The target is a bacterial polymerase beta nucleotidyltransferase domain-containing protein, possibly just one domain of it: MIDIINRTLADFPEVRFCTLFGSAAQGRLTAHSDIDIAVAAQRKLTPEYKVRLSHTLSSALKREVDLVDLQEVSGLILEQALCKAVIVKNDDHELYARLLKRLWYNQSDMMPYVKQILEQRSSNWLQ

The starting design is a 63-residue minibinder: PPLISPEMRELLERFVNAMEEGDPEAADEVFEEILELILEESNPDSPEEVLEILRRIFPEFFQ

Structure prediction before any mutation:
Amino acid sequence: MIDIINRTLADFPEVRFCTLFGSAAQGRLTAHSDIDIAVAAQRKLTPEYKVRLSHTLSSALKREVDLVDLQEVSGLILEQALCKAVIVKNDDHELYARLLKRLWYNQSDMMPYVKQILEQRSSNWLQ
Amino acid sequence: PPLISPEMRELLERFVNAMEEGDPEAADEVFEEILELILEESNPDSPEEVLEILRRIFPEFFQ
């Protein structure tokens, strides 16, 4: 499955990050289950690009594919696609770092981090 | 005690300085650089592993 996805993504070079999530990632895929695939490029994918990618993946995997653009989602879907997922492709650490930051900033405000650092005095952190 | 690379120590110092100055945009940029360095140095398998590293670096902030 992972090899098929990566061979397919070779024709979609804008996609630099890809995960499997949902039932496929949990080893609970049934004969009729859709495959949940999340992808990211530097910018949101166009609807036409998503349709073409979804159809190409579905044809290669011989299954229906539920395609998620990680640039378009937040909250629980973003958490499932990043945290409860298998990484299939990660060719851009900067992109992955931005996705993780967005995930955790939506769950945590930077202002609490500011307050905690100022209270603890930063010098205690450094050797 | 955990060893912090010279590169990570510099980034942590910049992050703390940005926070003390009340410059959240600068702090945000440095936080991305910290995450990138974690990914390059550790090649973690999951976001949970990244969070574990962050908890060791910033134990009060990442639970």

The site is mostly helical and lies between target Leu82 and Arg121, so every residue numbered 82 or higher below belongs to the target. Binder helix 2 runs along the stretch from His93 to Tyr105, with Asp28 and Glu32 forming salt bridges to Lys101. Helix 3 puts nonpolar side chains against Leu100 and Trp104, and its far end reaches Tyr113 and Ile117. The structures and all effects on binding are computed, so treat them as plausible estimates rather than measurements.

## Step 1: D28Q

The interaction made by the D28Q variant is predicted to lose strength against the running best, here the starting design. Binder Asp28 lies against target Lys101 and Tyr105, forming a salt bridge with the first and a hydrogen bond with the second. Glutamine can still hydrogen bond but has no charge, so losing the ion pair is a likely cause. The variant has no reliable pose in which to check that. Asp28 stays.

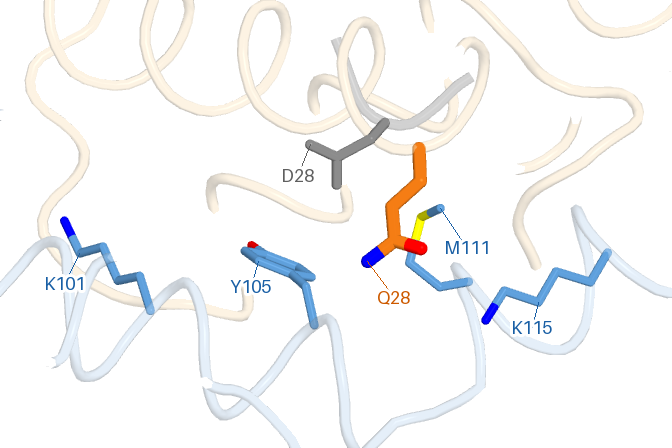
D28Q near target Lys101 and Tyr105, with the old side chain in gray, the new one in orange and target residues in blue. Each close-up shows one of several predicted models, with close polar atoms joined by dashes; some don't hold up in repeat predictions, and the text doesn't count them.

## Step 2: E36Y/S42H

E36Y/S42H is predicted to be favorable for binding. Binder Glu36, on helix 2, holds a negative charge close to target Glu94. Tyr36 removes that charge and rests against both His93 and Glu94. Position 42 has no consistent contact as either serine or histidine.

The binder also shifts: its Glu40 hydrogen bonds to His93, Phe58 meets Val114 and Phe62 meets Leu118, while Phe61 leaves Ile117. Relief of charge repulsion is a reasonable explanation, but the changes arrive together and neither can be credited alone. Both enter the running best.

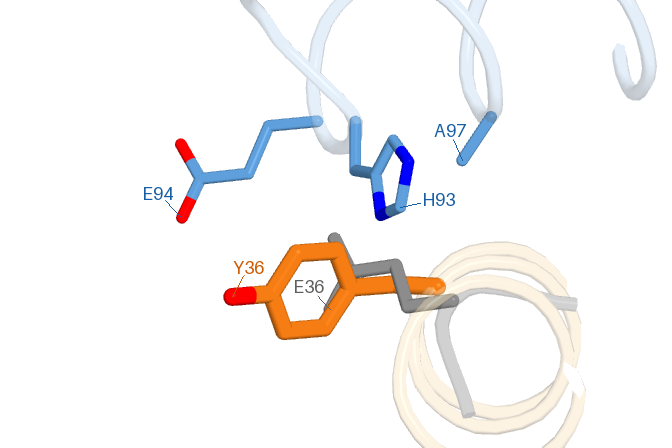
E36Y beside target His93, Glu94 and Ala97.

## Step 3: L39I

For the L39I variant, the predicted strength of binding persists. Binder Leu39, on helix 2, touches target His93, Tyr96 and Ala97, and isoleucine reaches the same residues. Elsewhere, binder Phe31 gains Tyr105, while Phe58 and Phe62 lose Val114 and Leu118. This spot seems to accept either branching pattern in an aliphatic side chain of this size. The running best keeps Leu39.

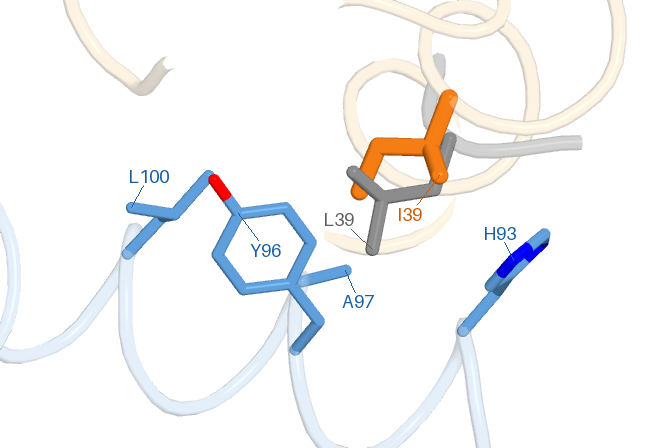
L39I among target His93, Tyr96, Ala97 and Leu100.

## Step 4: L35I

The modelled interaction made by the L35I variant gains a great deal of strength over the running best. Binder Leu35, on helix 2, contacts target Ala97, Leu100, Lys101 and Trp104. Ile35 keeps all but Trp104. Binder Phe31 now packs against that tryptophan and Tyr105, and Pro47 gains Leu82. In exchange, Glu32 stops packing against Lys101, and Leu39 and Glu40 lose their contacts with His93.

Isoleucine branches closer to the backbone than leucine, and that shape may let its neighbors settle better onto the target's aromatic rings. Ile35 is carried forward.

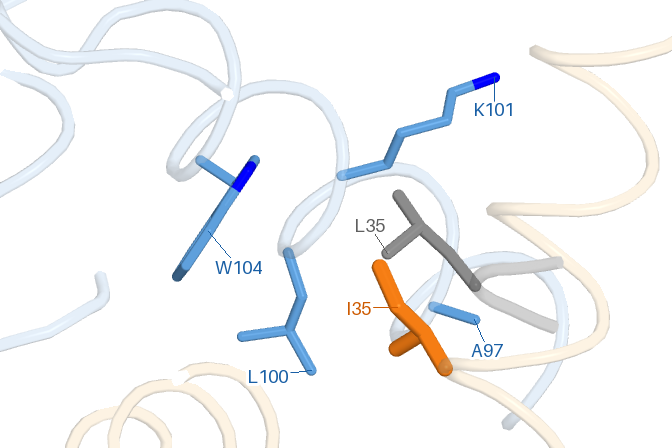
L35I with target Ala97, Leu100, Lys101 and Trp104.

## Step 5: F58L

F58L is computed to be neutral for binding. Binder Phe58, on helix 3, leans on target Tyr113, whereas Leu58 touches Trp104 instead. One hydrophobic contact replaces another, apparently an even trade, so a ring does not seem essential here in this design. Phe58 is retained.

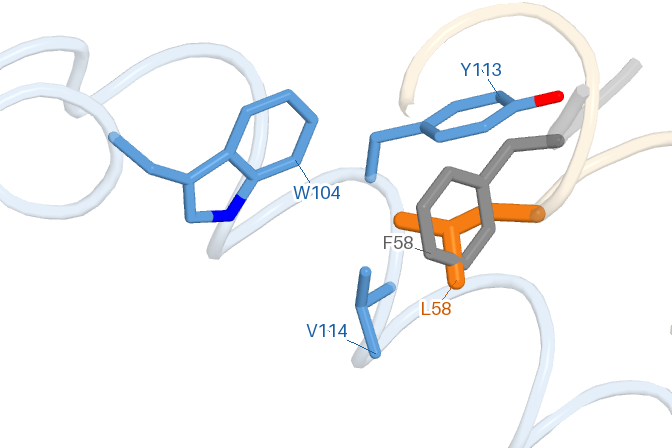
F58L near target Trp104, Tyr113 and Val114.

## Step 6: L39Y

For the L39Y variant, the expected strength of binding shrinks sharply. In the running best, binder Leu39 nestles against target Tyr96, Ala97 and Leu100. With tyrosine there, the binder can no longer be placed with confidence. A long, rigid ring probably does not fit where leucine and isoleucine do, and burying a hydroxyl could add to the cost. Leu39 stays.

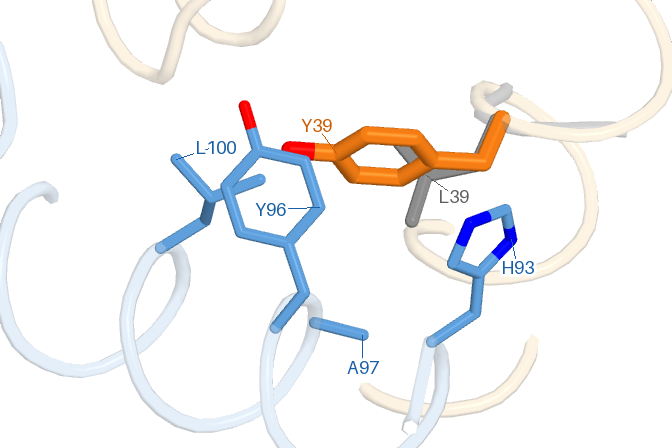
L39Y laid onto the earlier design's pose, with target His93, Tyr96, Ala97 and Leu100.

## Step 7: P47I

The interaction made by the P47I variant is predicted to lose much of its strength against the running best. Binder Pro47, early in helix 3, fits against a largely nonpolar patch of target Leu82, Cys83, Tyr96 and Leu100. Isoleucine is nonpolar too, yet gives no dependable pose. Proline's compact ring may suit the patch, or its restricted backbone may help position the helix, and this result cannot separate the two. Pro47 stays.

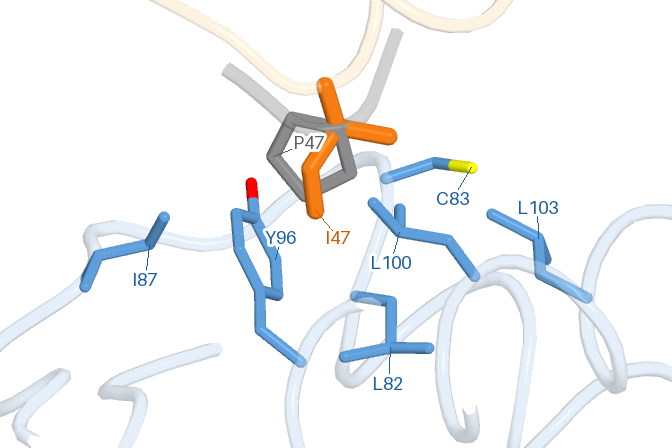
P47I by target Leu82, Cys83, Ile87, Tyr96 and Leu100.

## Step 8: Y36H

Y36H is predicted to be unfavorable for binding. Binder Tyr36 covers target His93, Glu94 and Ala97. His36 touches the same residues, and binder Phe62 even gains Arg121, so the contacts do not explain the decline. Perhaps the smaller, more polar ring covers this surface less well. The running best keeps Tyr36.

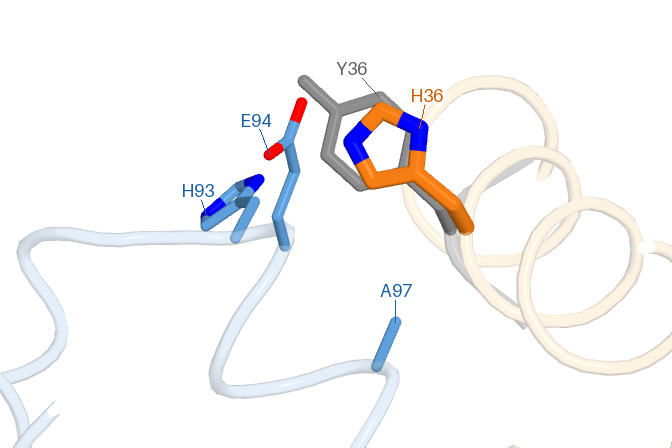
Y36H against target His93, Glu94 and Ala97.

## Step 9: L39F

For the L39F variant, the computed strength of binding shrinks greatly. Binder Leu39's packing against target Tyr96, Ala97 and Leu100 gives way to a complex with no well-defined arrangement. Phenylalanine is tyrosine without the hydroxyl, so that group alone cannot account for step 6. The bulk and flat shape of the ring are the likelier problem. Leu39 remains.

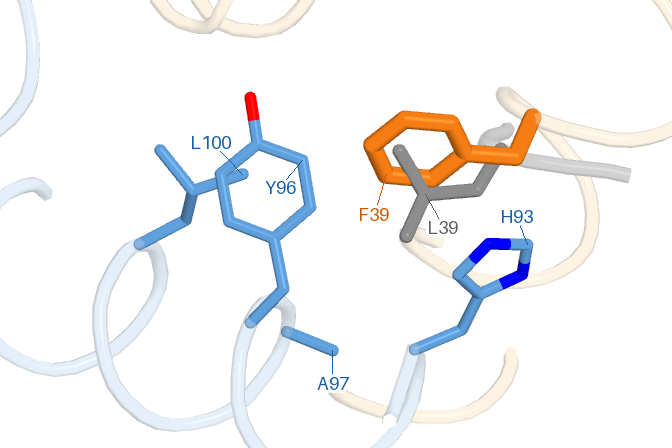
L39F with target His93, Tyr96, Ala97 and Leu100.

## Step 10: M8I

The interaction made by the M8I variant is expected to gain strength over the running best. Binder position 8 is on helix 1 and makes no consistent target contact as methionine or isoleucine. The differences appear further along that helix, where Glu13 forms a salt bridge with target Arg121 and Val16 meets Ile117. The effect looks indirect, possibly through the way helix 1 sits against the rest of the binder. Ile8 joins the running best.

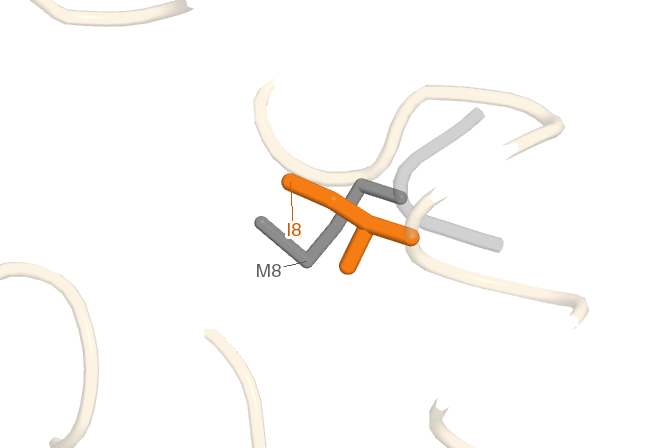
M8I, with no target residue near enough to be drawn.

## Step 11: L39F/F62D

L39F/F62D is predicted to be strongly unfavorable for binding. Binder Leu39 contacts target Tyr96, Ala97 and Leu100, while Phe62, at the end of helix 3, lies on Ile117 and Gln120. The variant has no trustworthy pose. Trading a ring for a carboxylate beside Ile117 could be costly, but L39F already did comparable harm alone, so the effect of F62D is unknown. Neither change is kept.

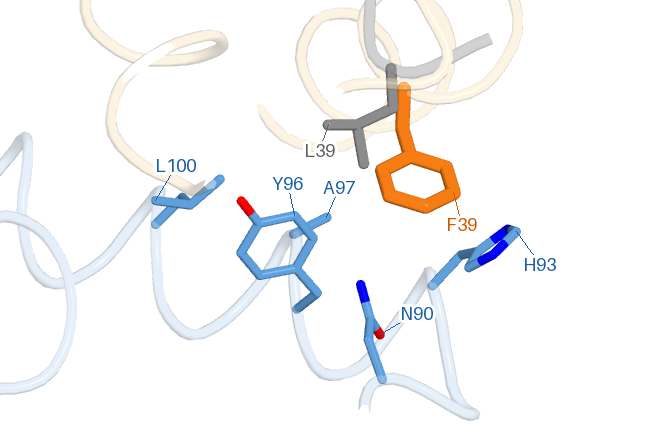
L39F near target Asn90, His93, Tyr96, Ala97 and Leu100.

## Step 12: I35L

For the I35L variant, the modelled strength of binding shrinks markedly. Back as leucine, binder residue 35 keeps target Ala97 and Lys101 but trades Leu100 for Trp104, and the pose moves. Helix 2 picks up packing through Asp28, Glu32 and Leu39, while helix 1 loses the Glu13 bridge to Arg121 and Val16's contacts with Ile117 and Arg121.

This reversal agrees with step 4: two isomers of similar hydrophobicity fare very differently, which points to shape. Ile35 stays.

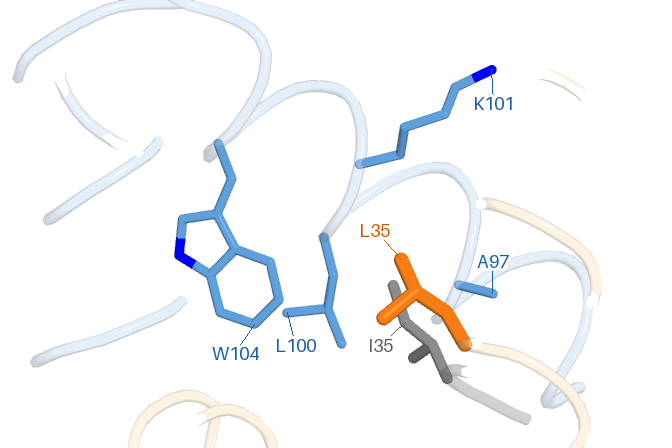
I35L beside target Ala97, Leu100, Lys101 and Trp104.

## Step 13: E48P

The interaction made by the E48P variant is predicted to keep the strength of the running best. Binder Glu48 touches target Cys83 and forms a salt bridge with Lys84. Pro48 keeps only Cys83. Binder Pro47 loses that cysteine, and Glu13 and Val16 lose Arg121. The lost ion pairs may be worth little, as is common for those exposed to water, and proline is often tolerated in a helix's first turn. Glu48 is retained.

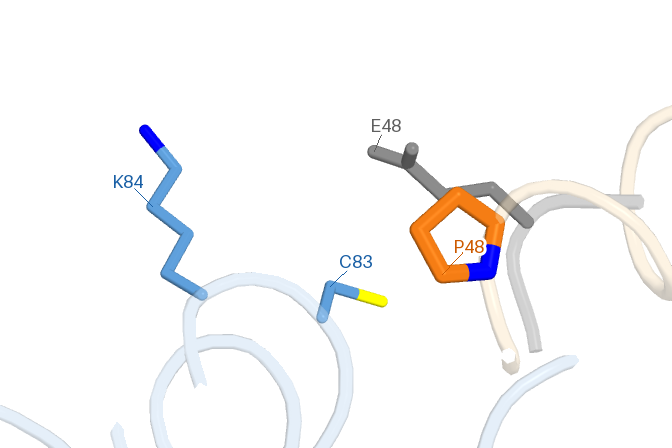
E48P next to target Cys83 and Lys84.

## Step 14: F58V

F58V is computed to be highly unfavorable for binding. By now binder Phe58 spans target Trp104, Tyr113 and Ile117, and valine reaches only Tyr113. Binder Arg55 also comes off Trp104, though Leu51 gains Met110. Valine is probably too short to fill this space, and it favors helices less than leucine does. The leucine tolerated in step 5 did reach Trp104, although in an earlier design. Phe58 stays.

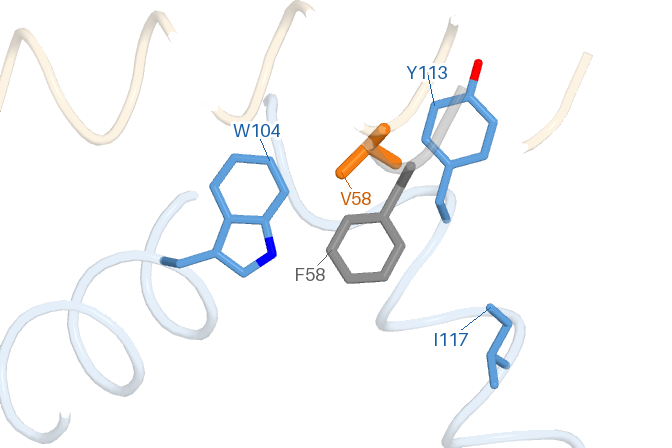
F58V among target Trp104, Tyr113 and Ile117.

## Step 15: E13D

For the E13D variant, the expected strength of binding persists. Aspartate keeps the charge of binder Glu13 on a shorter side chain and loses the salt bridge to target Arg121. Binder Val16 leaves Ile117 and Arg121, and Pro47 leaves Ile87, while Pro24 gains Leu118 and Phe61 gains Met110 and Tyr113. Either the new packing compensates or, as step 13 suggests, the bridge contributes little. The running best keeps Glu13.

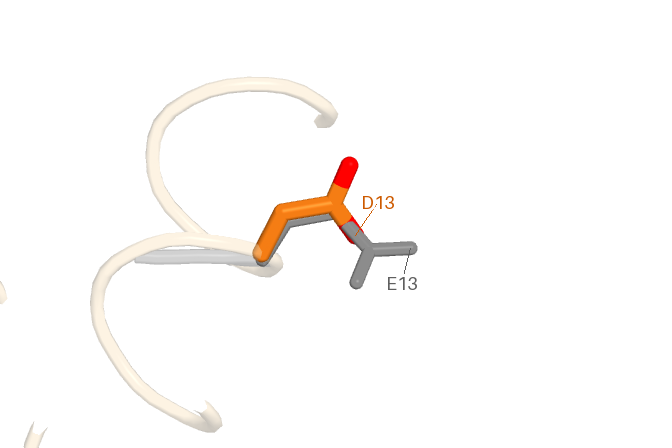
E13D with the old binder laid onto the new pose and no target residue close enough to be drawn.

## Step 16: F62Y

The modelled interaction made by the F62Y variant loses strength against the running best. Binder Phe62 rests on target Ile117 and Gln120, whereas Tyr62 lies against Trp104 and Gln107 and hydrogen bonds to the latter. The binder shifts, bringing Phe61 onto Trp104 and Met110 and breaking the contacts of Glu13 and Val16 around Ile117 and Arg121. The new hydrogen bond apparently does not pay for the rearrangement. Phe62 stays.

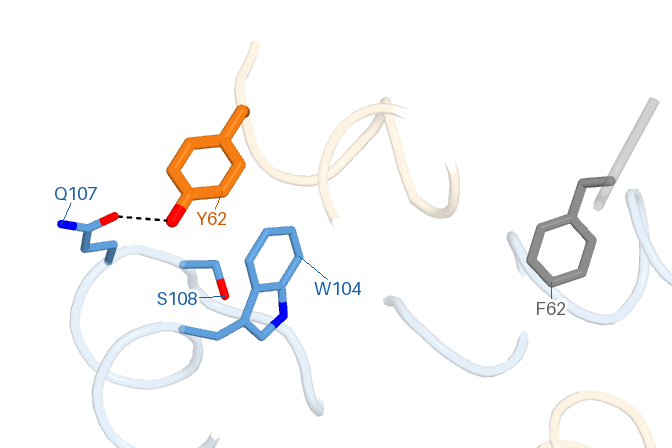
F62Y with the old binder laid onto the new pose, near target Trp104, Gln107 and Ser108.

## Step 17: L39I/V50A

L39I/V50A is predicted to be neutral for binding. Binder Ile39 keeps leucine's contacts with target Tyr96, Ala97 and Leu100 and adds His93. On helix 3, Val50 sits against Leu100, which Ala50 only grazes. Binder Glu32 gains packing against Lys101, while Tyr36 loses Ala97 and Pro47 loses Cys83 and Leu100. Since L39I alone was neutral earlier, position 50 seems to tolerate a smaller residue, though compensation is possible. Neither change is carried forward.

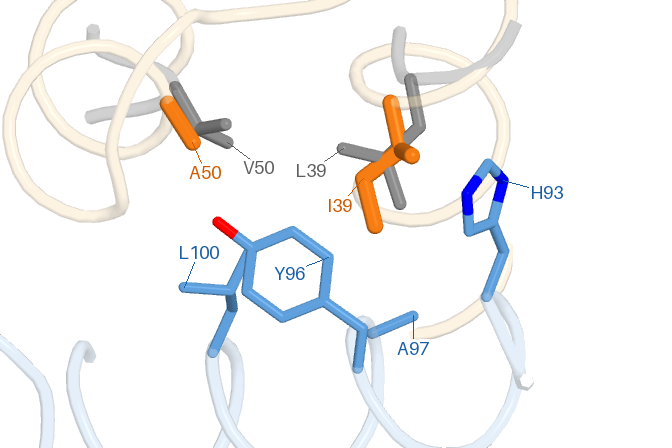
L39I/V50A with target His93, Tyr96, Ala97 and Leu100.

## What this target wants

The overall best is M8I/L35I/E36Y/S42H, which has a confidently modelled interface and is predicted to bind far better than the start: PPLISPEIRELLERFVNAMEEGDPEAADEVFEEIIYLILEEHNPDSPEEVLEILRRIFPEFFQ

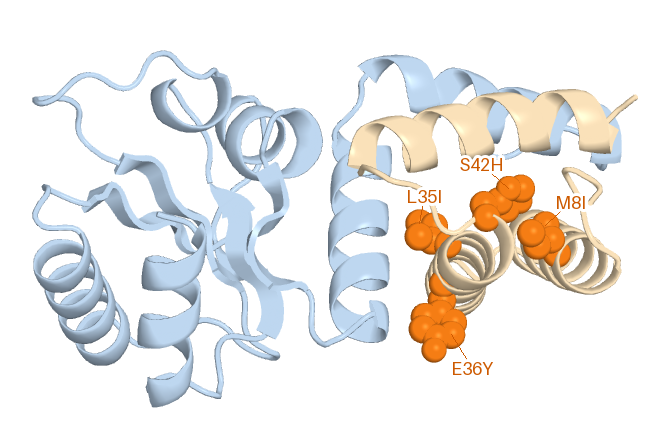
The whole final complex, with the target in pale blue, the binder in pale orange and side chains that differ from the start as orange spheres.

The predictions favor closely fitted nonpolar side chains around target Tyr96, Ala97, Leu100 and Trp104. On the binder, that means isoleucine at 35, leucine or isoleucine at 39, and proline at 47. Position 58 does best with a hydrophobic side chain longer than valine, and 62 with phenylalanine beside target Ile117. Binder Phe31, Leu51 and Leu54 also line Trp104, though they are never varied.

Around that core, the predictions favor aspartate at binder position 28, facing target Lys101 and Tyr105, and tyrosine at 36, beside Glu94. Isoleucine at 8 helps without steady target contact, while the salt bridges from binder Glu13 and Glu48 appear dispensable. The choices predicted to weaken binding most, and so the first to avoid, are an aromatic ring at 39, leucine at 35, isoleucine at 47 and valine at 58, followed by glutamine at 28, histidine at 36 and tyrosine at 62.